An arginine on a strand of the target, a bacterial DUF6974 domain-containing protein, offered both a positive charge and a long aliphatic stem beside a helical surface of mixed polarity. The binder was an antibody Fv directed at this site. Structures and binding outcomes were all inferred by computation, and nothing was measured.

The target sequence was: MLINITIQTFISQNELELSVSRWDQVKHEHMPKLHNLGLERYTTSRIWNQKEKHQLAHIFEYKDQNSMEACLPIWGSIEKLWREKITNKTQSFRGVQIDCLDAADTDG

The starting Fv was: VH: QVQLVQSGAEVKKPGSSVKVSCKVSGGTYKYFSINWVRQAPGQGLEWMGRILYENGKTNYAQKFQGRVTITADESTSTAYMELSSLRSEDTAVYYCARADPPSGFEIWGQGTMVTVSS VL: DIQMTQSPSSLSASVGDRVTITCQASQDVYRYVNWYQHKPGKAPNLLISDADNLETGVPSRFSGSGSGTHFTFTISSLQPEDIATYYCQHYGYGGTYTFGQGTKLEIK

Structure prediction before any mutation:
């Protein structure tokens, strides 16, 4: 499984919350396509411990490299729809999952 | 550290084929691609194709589709690029390069000069 | 395949000058653009990934910016060792890559 962690930095808290709200409005439109292409899980978190910054963390879990690459145009297309209304900067960290310990995998 | 070591220079006749090797050393995980890029004299860099080490899936630039074949041998950690039906304009330095997905090409081989002349 | 059109094709500048190179994509590629430095007799060297991420060990005078179809690479204060040909590269769409034509940079 391949992991992408993207830190998105906004110029204000209001723009961060607008981004969250807009995604909530349209996510049903995009998520089935992304899941179909191999996006296994997408987690979004507000980052609270970075003073004077307004940041979201996005965690993408892809089945394999082909899946990650297949999703890239879809993510780019989504960003295009909002580019002129929300100013942000992104930084991405990509890696391979070497272990995953899930509480649901525990048998009694 | 990860290193890519390519096979030596080749001189070939038009119409023949060339097969260049790229040995991967120092790496242990399998989620990367080996990419092939060439540069003809006086020309820019040109991506030819790649192979995903994990599953052997290949992608080729449209220009080379049908003439290039990229393979990998996991047991020897070696990737291969074969270019067929050689012409004089195929004279170039051929590089292999490793990318961790999806990213730029961070690690490059030393290059292999292929000269095509009659 | 996506085309990357790089400008200018060659450039002469003095030590200390600010140098700017641009790259235009044939369609919206979001931030999926890398920049390379290539010196004769050596393998290409990745300087910038994902439009604006400076690679480890690359001097801070190098920078990149852009999103969508227009991308910019900047050397803030040209040094003698920066003589090279510079390439932009698109990645991610259909599992293929495309280099720009290159910009040959010379010192006056």

Numbering is sequential along each chain. Binder residues carry the prefix VH or VL, and unprefixed residues belong to the target. At the start, VH R50 formed a salt bridge with E69 and VL D50 with the strand arginine, R94, while CDR-L1 lay along the helical stretch from L72 to R83.

The first round combined VH P102I in CDR-H3 with VL Y30M in CDR-L1. The proline had rested against M68, L72 and R94, and the tyrosine against G76 and E79. The result was a large predicted gain, and the variant became the running best. VH I102 added packing on E69 and a backbone hydrogen bond to R94, while VL M30 reached W75. Unlike proline, isoleucine has a backbone NH to donate, and flexible methionine may fit the helix well. Together these apparently outweighed lost contacts elsewhere, including hydrogen bonds to N66 and L72.

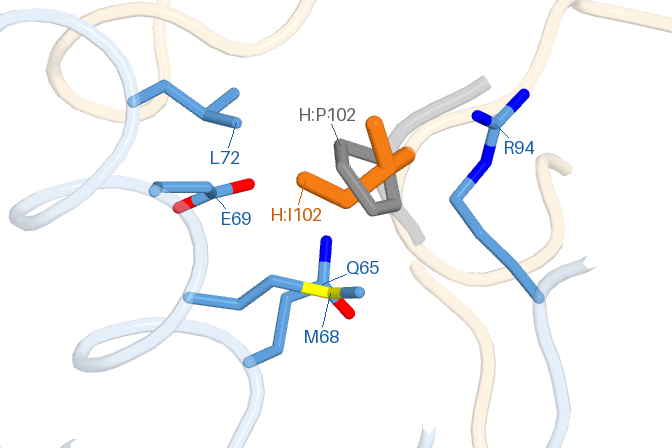
VH P102I is shown with Q65, M68, E69, L72 and R94, with the old side chain gray, the new one orange and target residues blue. These views use one predicted model apiece and draw its polar contacts as dashes; the discussion ignores those that don't recur across predictions.

VH K57D reversed the charge of a CDR-H2 residue that only grazed N66. Predicted binding was essentially unchanged, and the lysine stayed. Both the aspartate and VH R50 hydrogen-bonded to N66, but such bonds may do little more than replace those made with water.

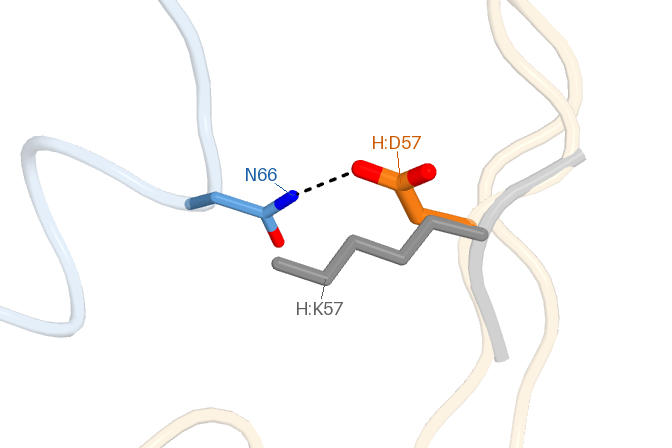
VH K57D is shown beside N66.

The third round paired VH Y29S, at a CDR-H1 position brushing V96, with VL M30Y, which reverted the methionine lying on W75, G76 and E79. The calculation showed no clear preference, so the running best stood. The serine remained marginal, and the tyrosine gave up W75 and G76 but hydrogen-bonded to T90. This hinted that the earlier gain owed more to VH I102, although neither substitution was tested alone.

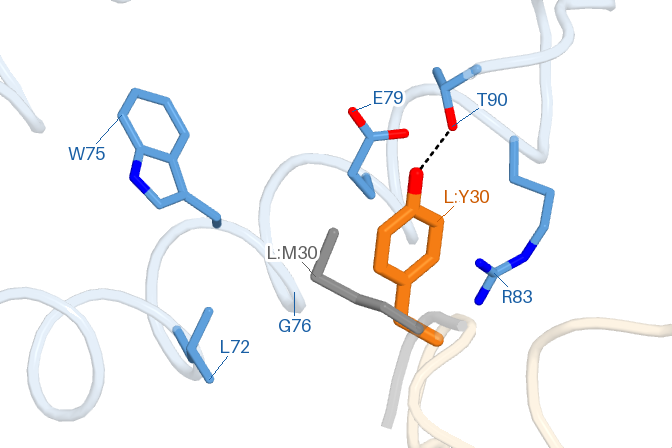
VL M30Y is shown with L72, W75, G76, E79, R83 and T90.

VL G94Y/G95W replaced adjacent CDR-L3 glycines, both in slight contact with E69. A large predicted loss followed, and the variant could not be placed confidently on the target. The aromatic rings may have crowded the helix or denied the loop a conformation that requires glycine.

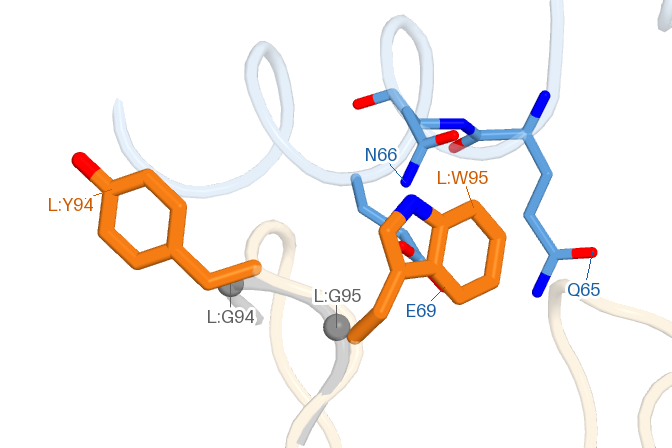
VL G94Y/G95W is laid onto the earlier pose near Q65, N66 and E69.

Next, VH Y29F accompanied VL Y91W in CDR-L3, where the old tyrosines had lightly touched V96 and R94, respectively. The pair was disfavored by the calculation. The tryptophan packed on R94, whereas the phenylalanine made no consistent contact. Both substitutions removed a hydroxyl, but the contacts did not explain the decline.

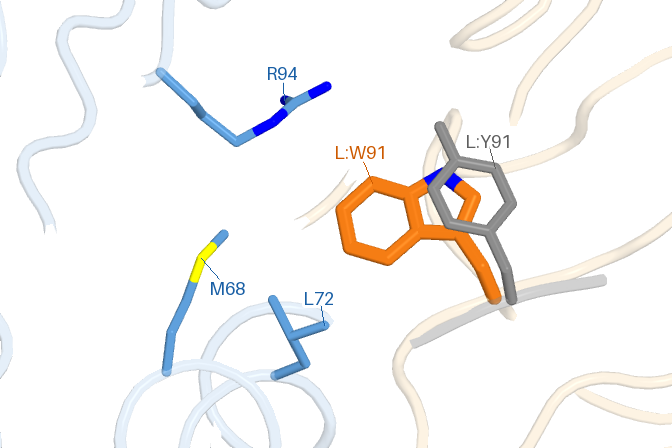
VL Y91W is shown with M68, L72 and R94.

Round six joined VH Y29L, again at the edge of V96, to VL D28G. The CDR-L1 aspartate had formed a salt bridge with R83 while sitting near the like-charged E79. Predicted binding was sharply reduced, and no reliable pose emerged. Glycine would remove the salt bridge without offering anything in return and might loosen the loop, though the leucine could also have contributed.

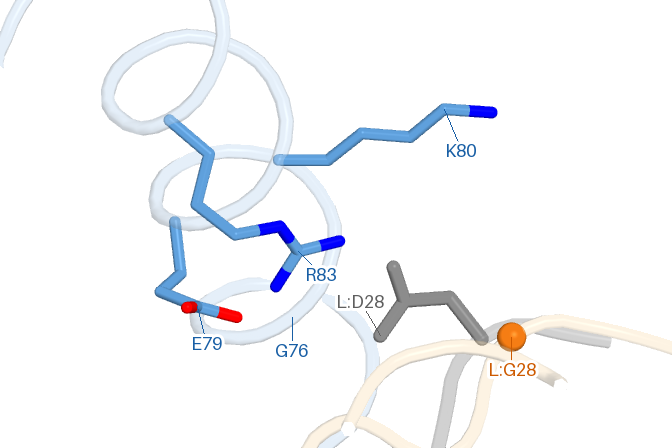
VL D28G is laid onto the earlier pose near G76, E79, K80 and R83.

VH L52K/VL Y32T altered a CDR-H2 leucine packed against Q65 and a CDR-L1 tyrosine packed against L72. The calculation strongly disfavored this variant and found no dependable binding mode. A charge in place of leucine, or a threonine too short to cover L72, could each have disrupted nonpolar packing.

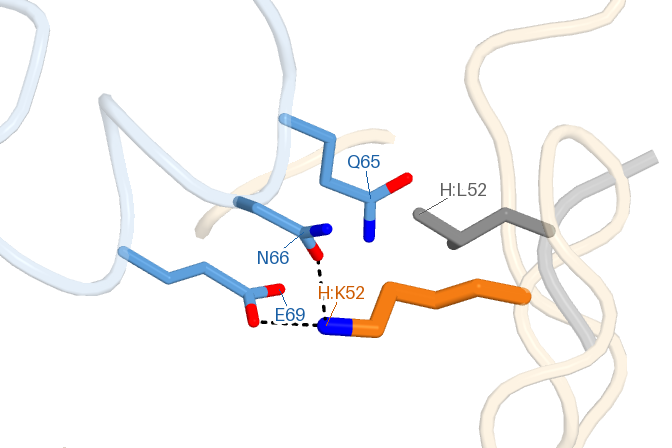
VH L52K is shown with Q65, N66 and E69.

VL Y32E/Y93L exchanged the same tyrosine on L72 together with a CDR-L3 tyrosine covering L72 and P73. This too gave a large predicted loss, with the placement left uncertain. Aromatic rings probably suit this hydrophobic patch, where a carboxylate would be costly to bury, but VL Y32 was never changed on its own.

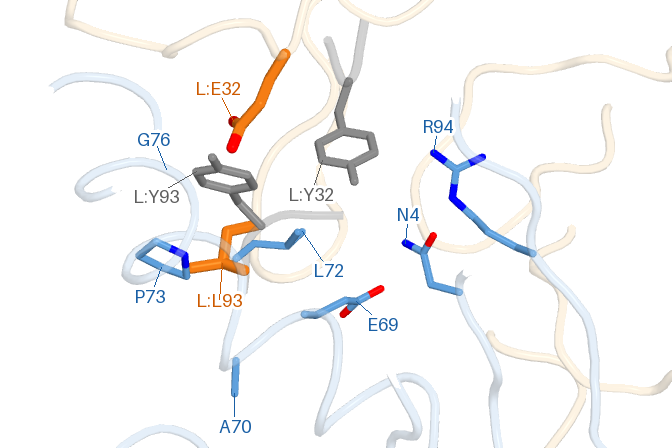
VL Y32E/Y93L is shown with nearby target residues, including E69, L72, P73 and R94.

The ninth round made conservative substitutions in CDR-L1, VL V29I/R31K. The valine had no persistent target contact, and the arginine only skimmed T90. Predicted binding was improved, and both were carried into the new running best. VL K31 hydrogen-bonded to the T90 backbone, framework residue VL S67 bonded to R83, and VH N55 regained its bond to N66. The isoleucine still did not engage the target, so any contribution was presumably indirect, through the shape of the loop.

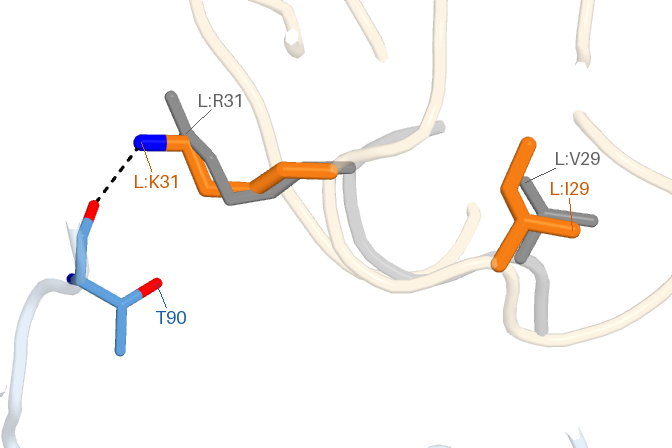
VL V29I/R31K is shown near T90.

VL M30R/G94R placed arginines at the methionine, now spanning L72, W75, G76 and E79, and at a glycine bordering E69. Predicted binding fell steeply. VL R30 formed a salt bridge with E79 but left L72, VL R94 found no stable partner, and the bond from VL S67 to R83 disappeared. The new ion pair seemingly could not offset poorer packing or the replacement of glycine.

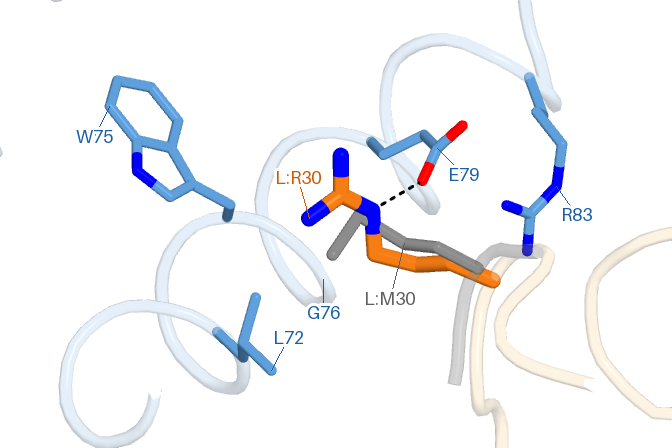
VL M30R is shown with L72, W75, G76, E79 and R83.

VH K57H returned to the lysine on the fringe of N66. Predicted binding stayed about level, and the substitution was not kept. The histidine and VH L52 packed on N66, and VL Y97 hydrogen-bonded to Q65 and E69. As with aspartate, added contacts brought no evident benefit, suggesting a tolerant, peripheral position.

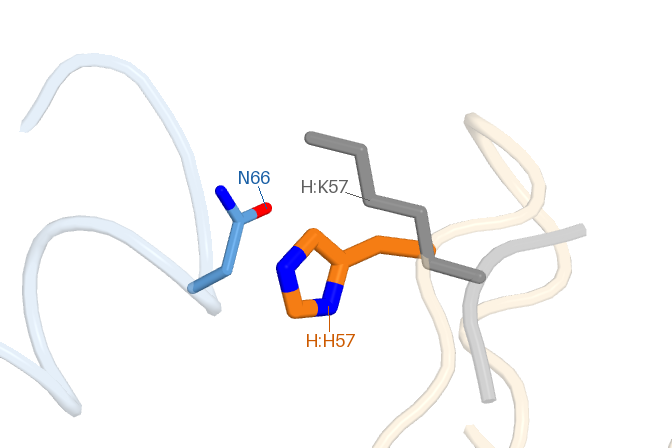
VH K57H is shown beside N66.

VL G92Y enlarged a CDR-L3 glycine that had only glancing contact with E69 and L72. The outcome was a predicted loss. Although the ring packed on L72 and P73, VL M30 lost W75 and VH I102 exchanged Q65 for L72. The extra bulk probably shifted the Fv at the expense of existing contacts.

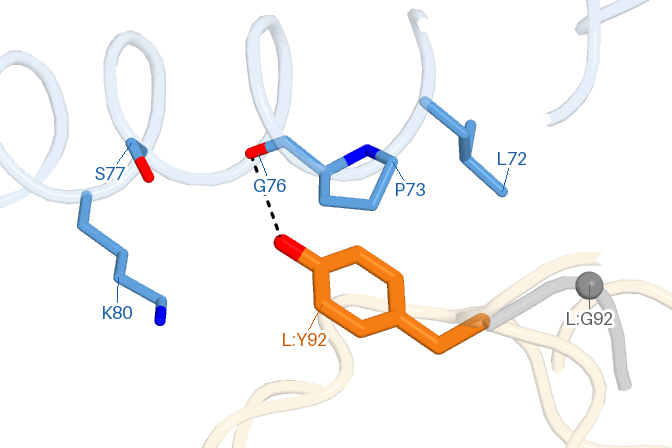
VL G92Y is shown with L72, P73, G76, S77 and K80, with the old binder laid onto the new pose.

VH Y29S/VL D50S shortened the tyrosine, which by then packed on V96, and the CDR-L2 aspartate paired with R94. The combination was heavily disfavored by the calculation and yielded no trustworthy pose. Because VH Y29S had been tolerated in round three, albeit in another background, removal of the salt bridge was the likelier cause.

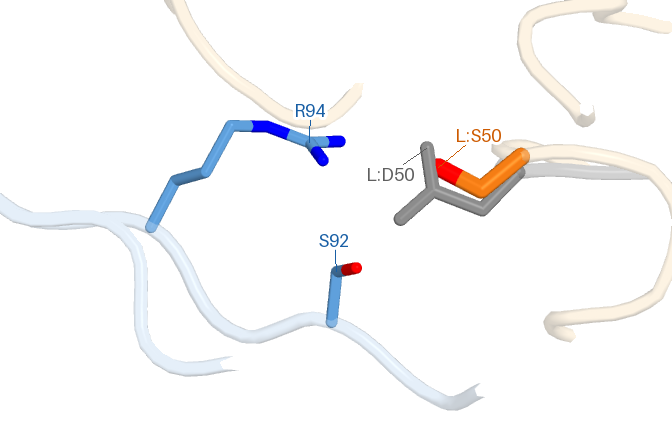
VL D50S is laid onto the earlier pose near S92 and R94.

VL D28W revisited the aspartate that paired with R83 and lay close to E79. Predicted binding was greatly improved, making this the running best. The tryptophan packed on G76, K80 and R83 and hydrogen-bonded to E79, while VL Y32 gained packing and a hydrogen bond with R94. Indole can lie over a helix glycine and the stems of long basic side chains. Since the earlier glycine had also removed the repulsion from E79, the gain probably depended on supplying this surface in place of the salt bridge.

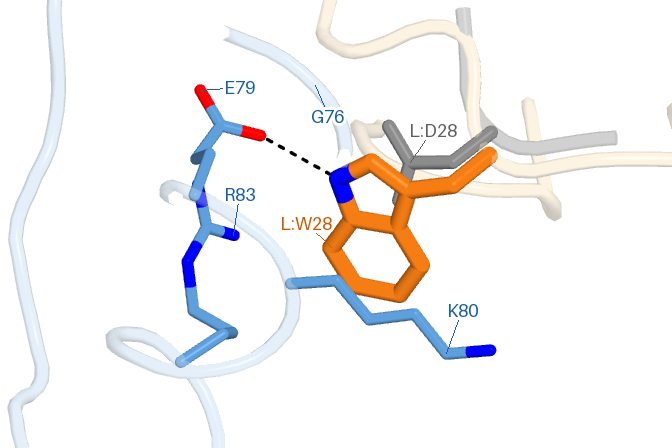
VL D28W is shown with G76, E79, K80 and R83.

VL Y91D introduced an acid at a tyrosine that now hydrogen-bonded to R94. Predicted binding was reduced. The aspartate made no lasting contact, VL Y32 lost its hydrogen bond to R94, and a backbone bond between VL G94 and E69 disappeared. Despite its complementary charge, aspartate was probably too short to reach the arginine.

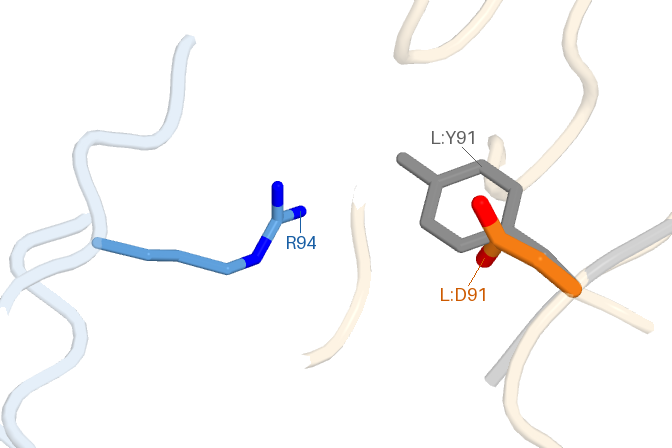
VL Y91D is shown near R94.

The best design overall therefore came from round fourteen and carried VH P102I and VL D28W/V29I/Y30M/R31K. It had a confidently modelled interface and a large predicted gain over the start.

Its sequence was: VH: QVQLVQSGAEVKKPGSSVKVSCKVSGGTYKYFSINWVRQAPGQGLEWMGRILYENGKTNYAQKFQGRVTITADESTSTAYMELSSLRSEDTAVYYCARADPISGFEIWGQGTMVTVSS VL: DIQMTQSPSSLSASVGDRVTITCQASQWIMKYVNWYQHKPGKAPNLLISDADNLETGVPSRFSGSGSGTHFTFTISSLQPEDIATYYCQHYGYGGTYTFGQGTKLEIK

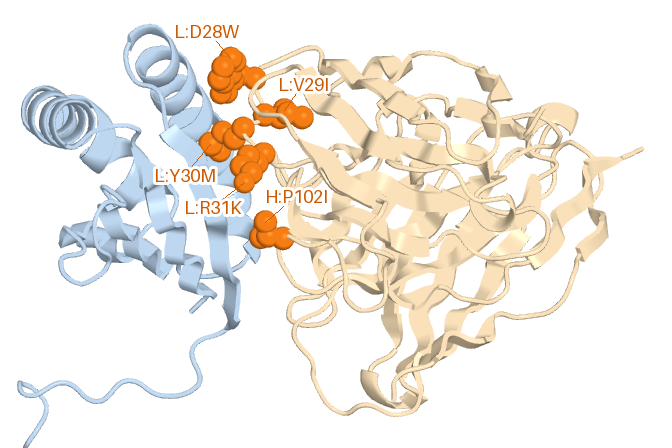
The final complex is shown with the target pale blue, the binder pale orange and the side chains that differ from the start as orange spheres.

Taken together, the predictions favored surrounding R94 with an acid at VL 50, tyrosines at VL 32 and VL 91, and a hydrophobic residue with a free backbone NH at VH 102. Along the helical face they favored tryptophan at VL 28, methionine or tyrosine at VL 30, and aromatic cover of L72 and P73. Lysine at VL 31 with isoleucine at VL 29 was favored as a pair. VH R50 on E69 and VH L52 on Q65 persisted, whereas VH 57 offered little to gain. The predictions argued against enlarging the CDR-L3 glycines, shrinking the contacting tyrosines of VL, and trading close packing for a charge merely because an opposite charge lay nearby, although several of these lessons rested on paired substitutions.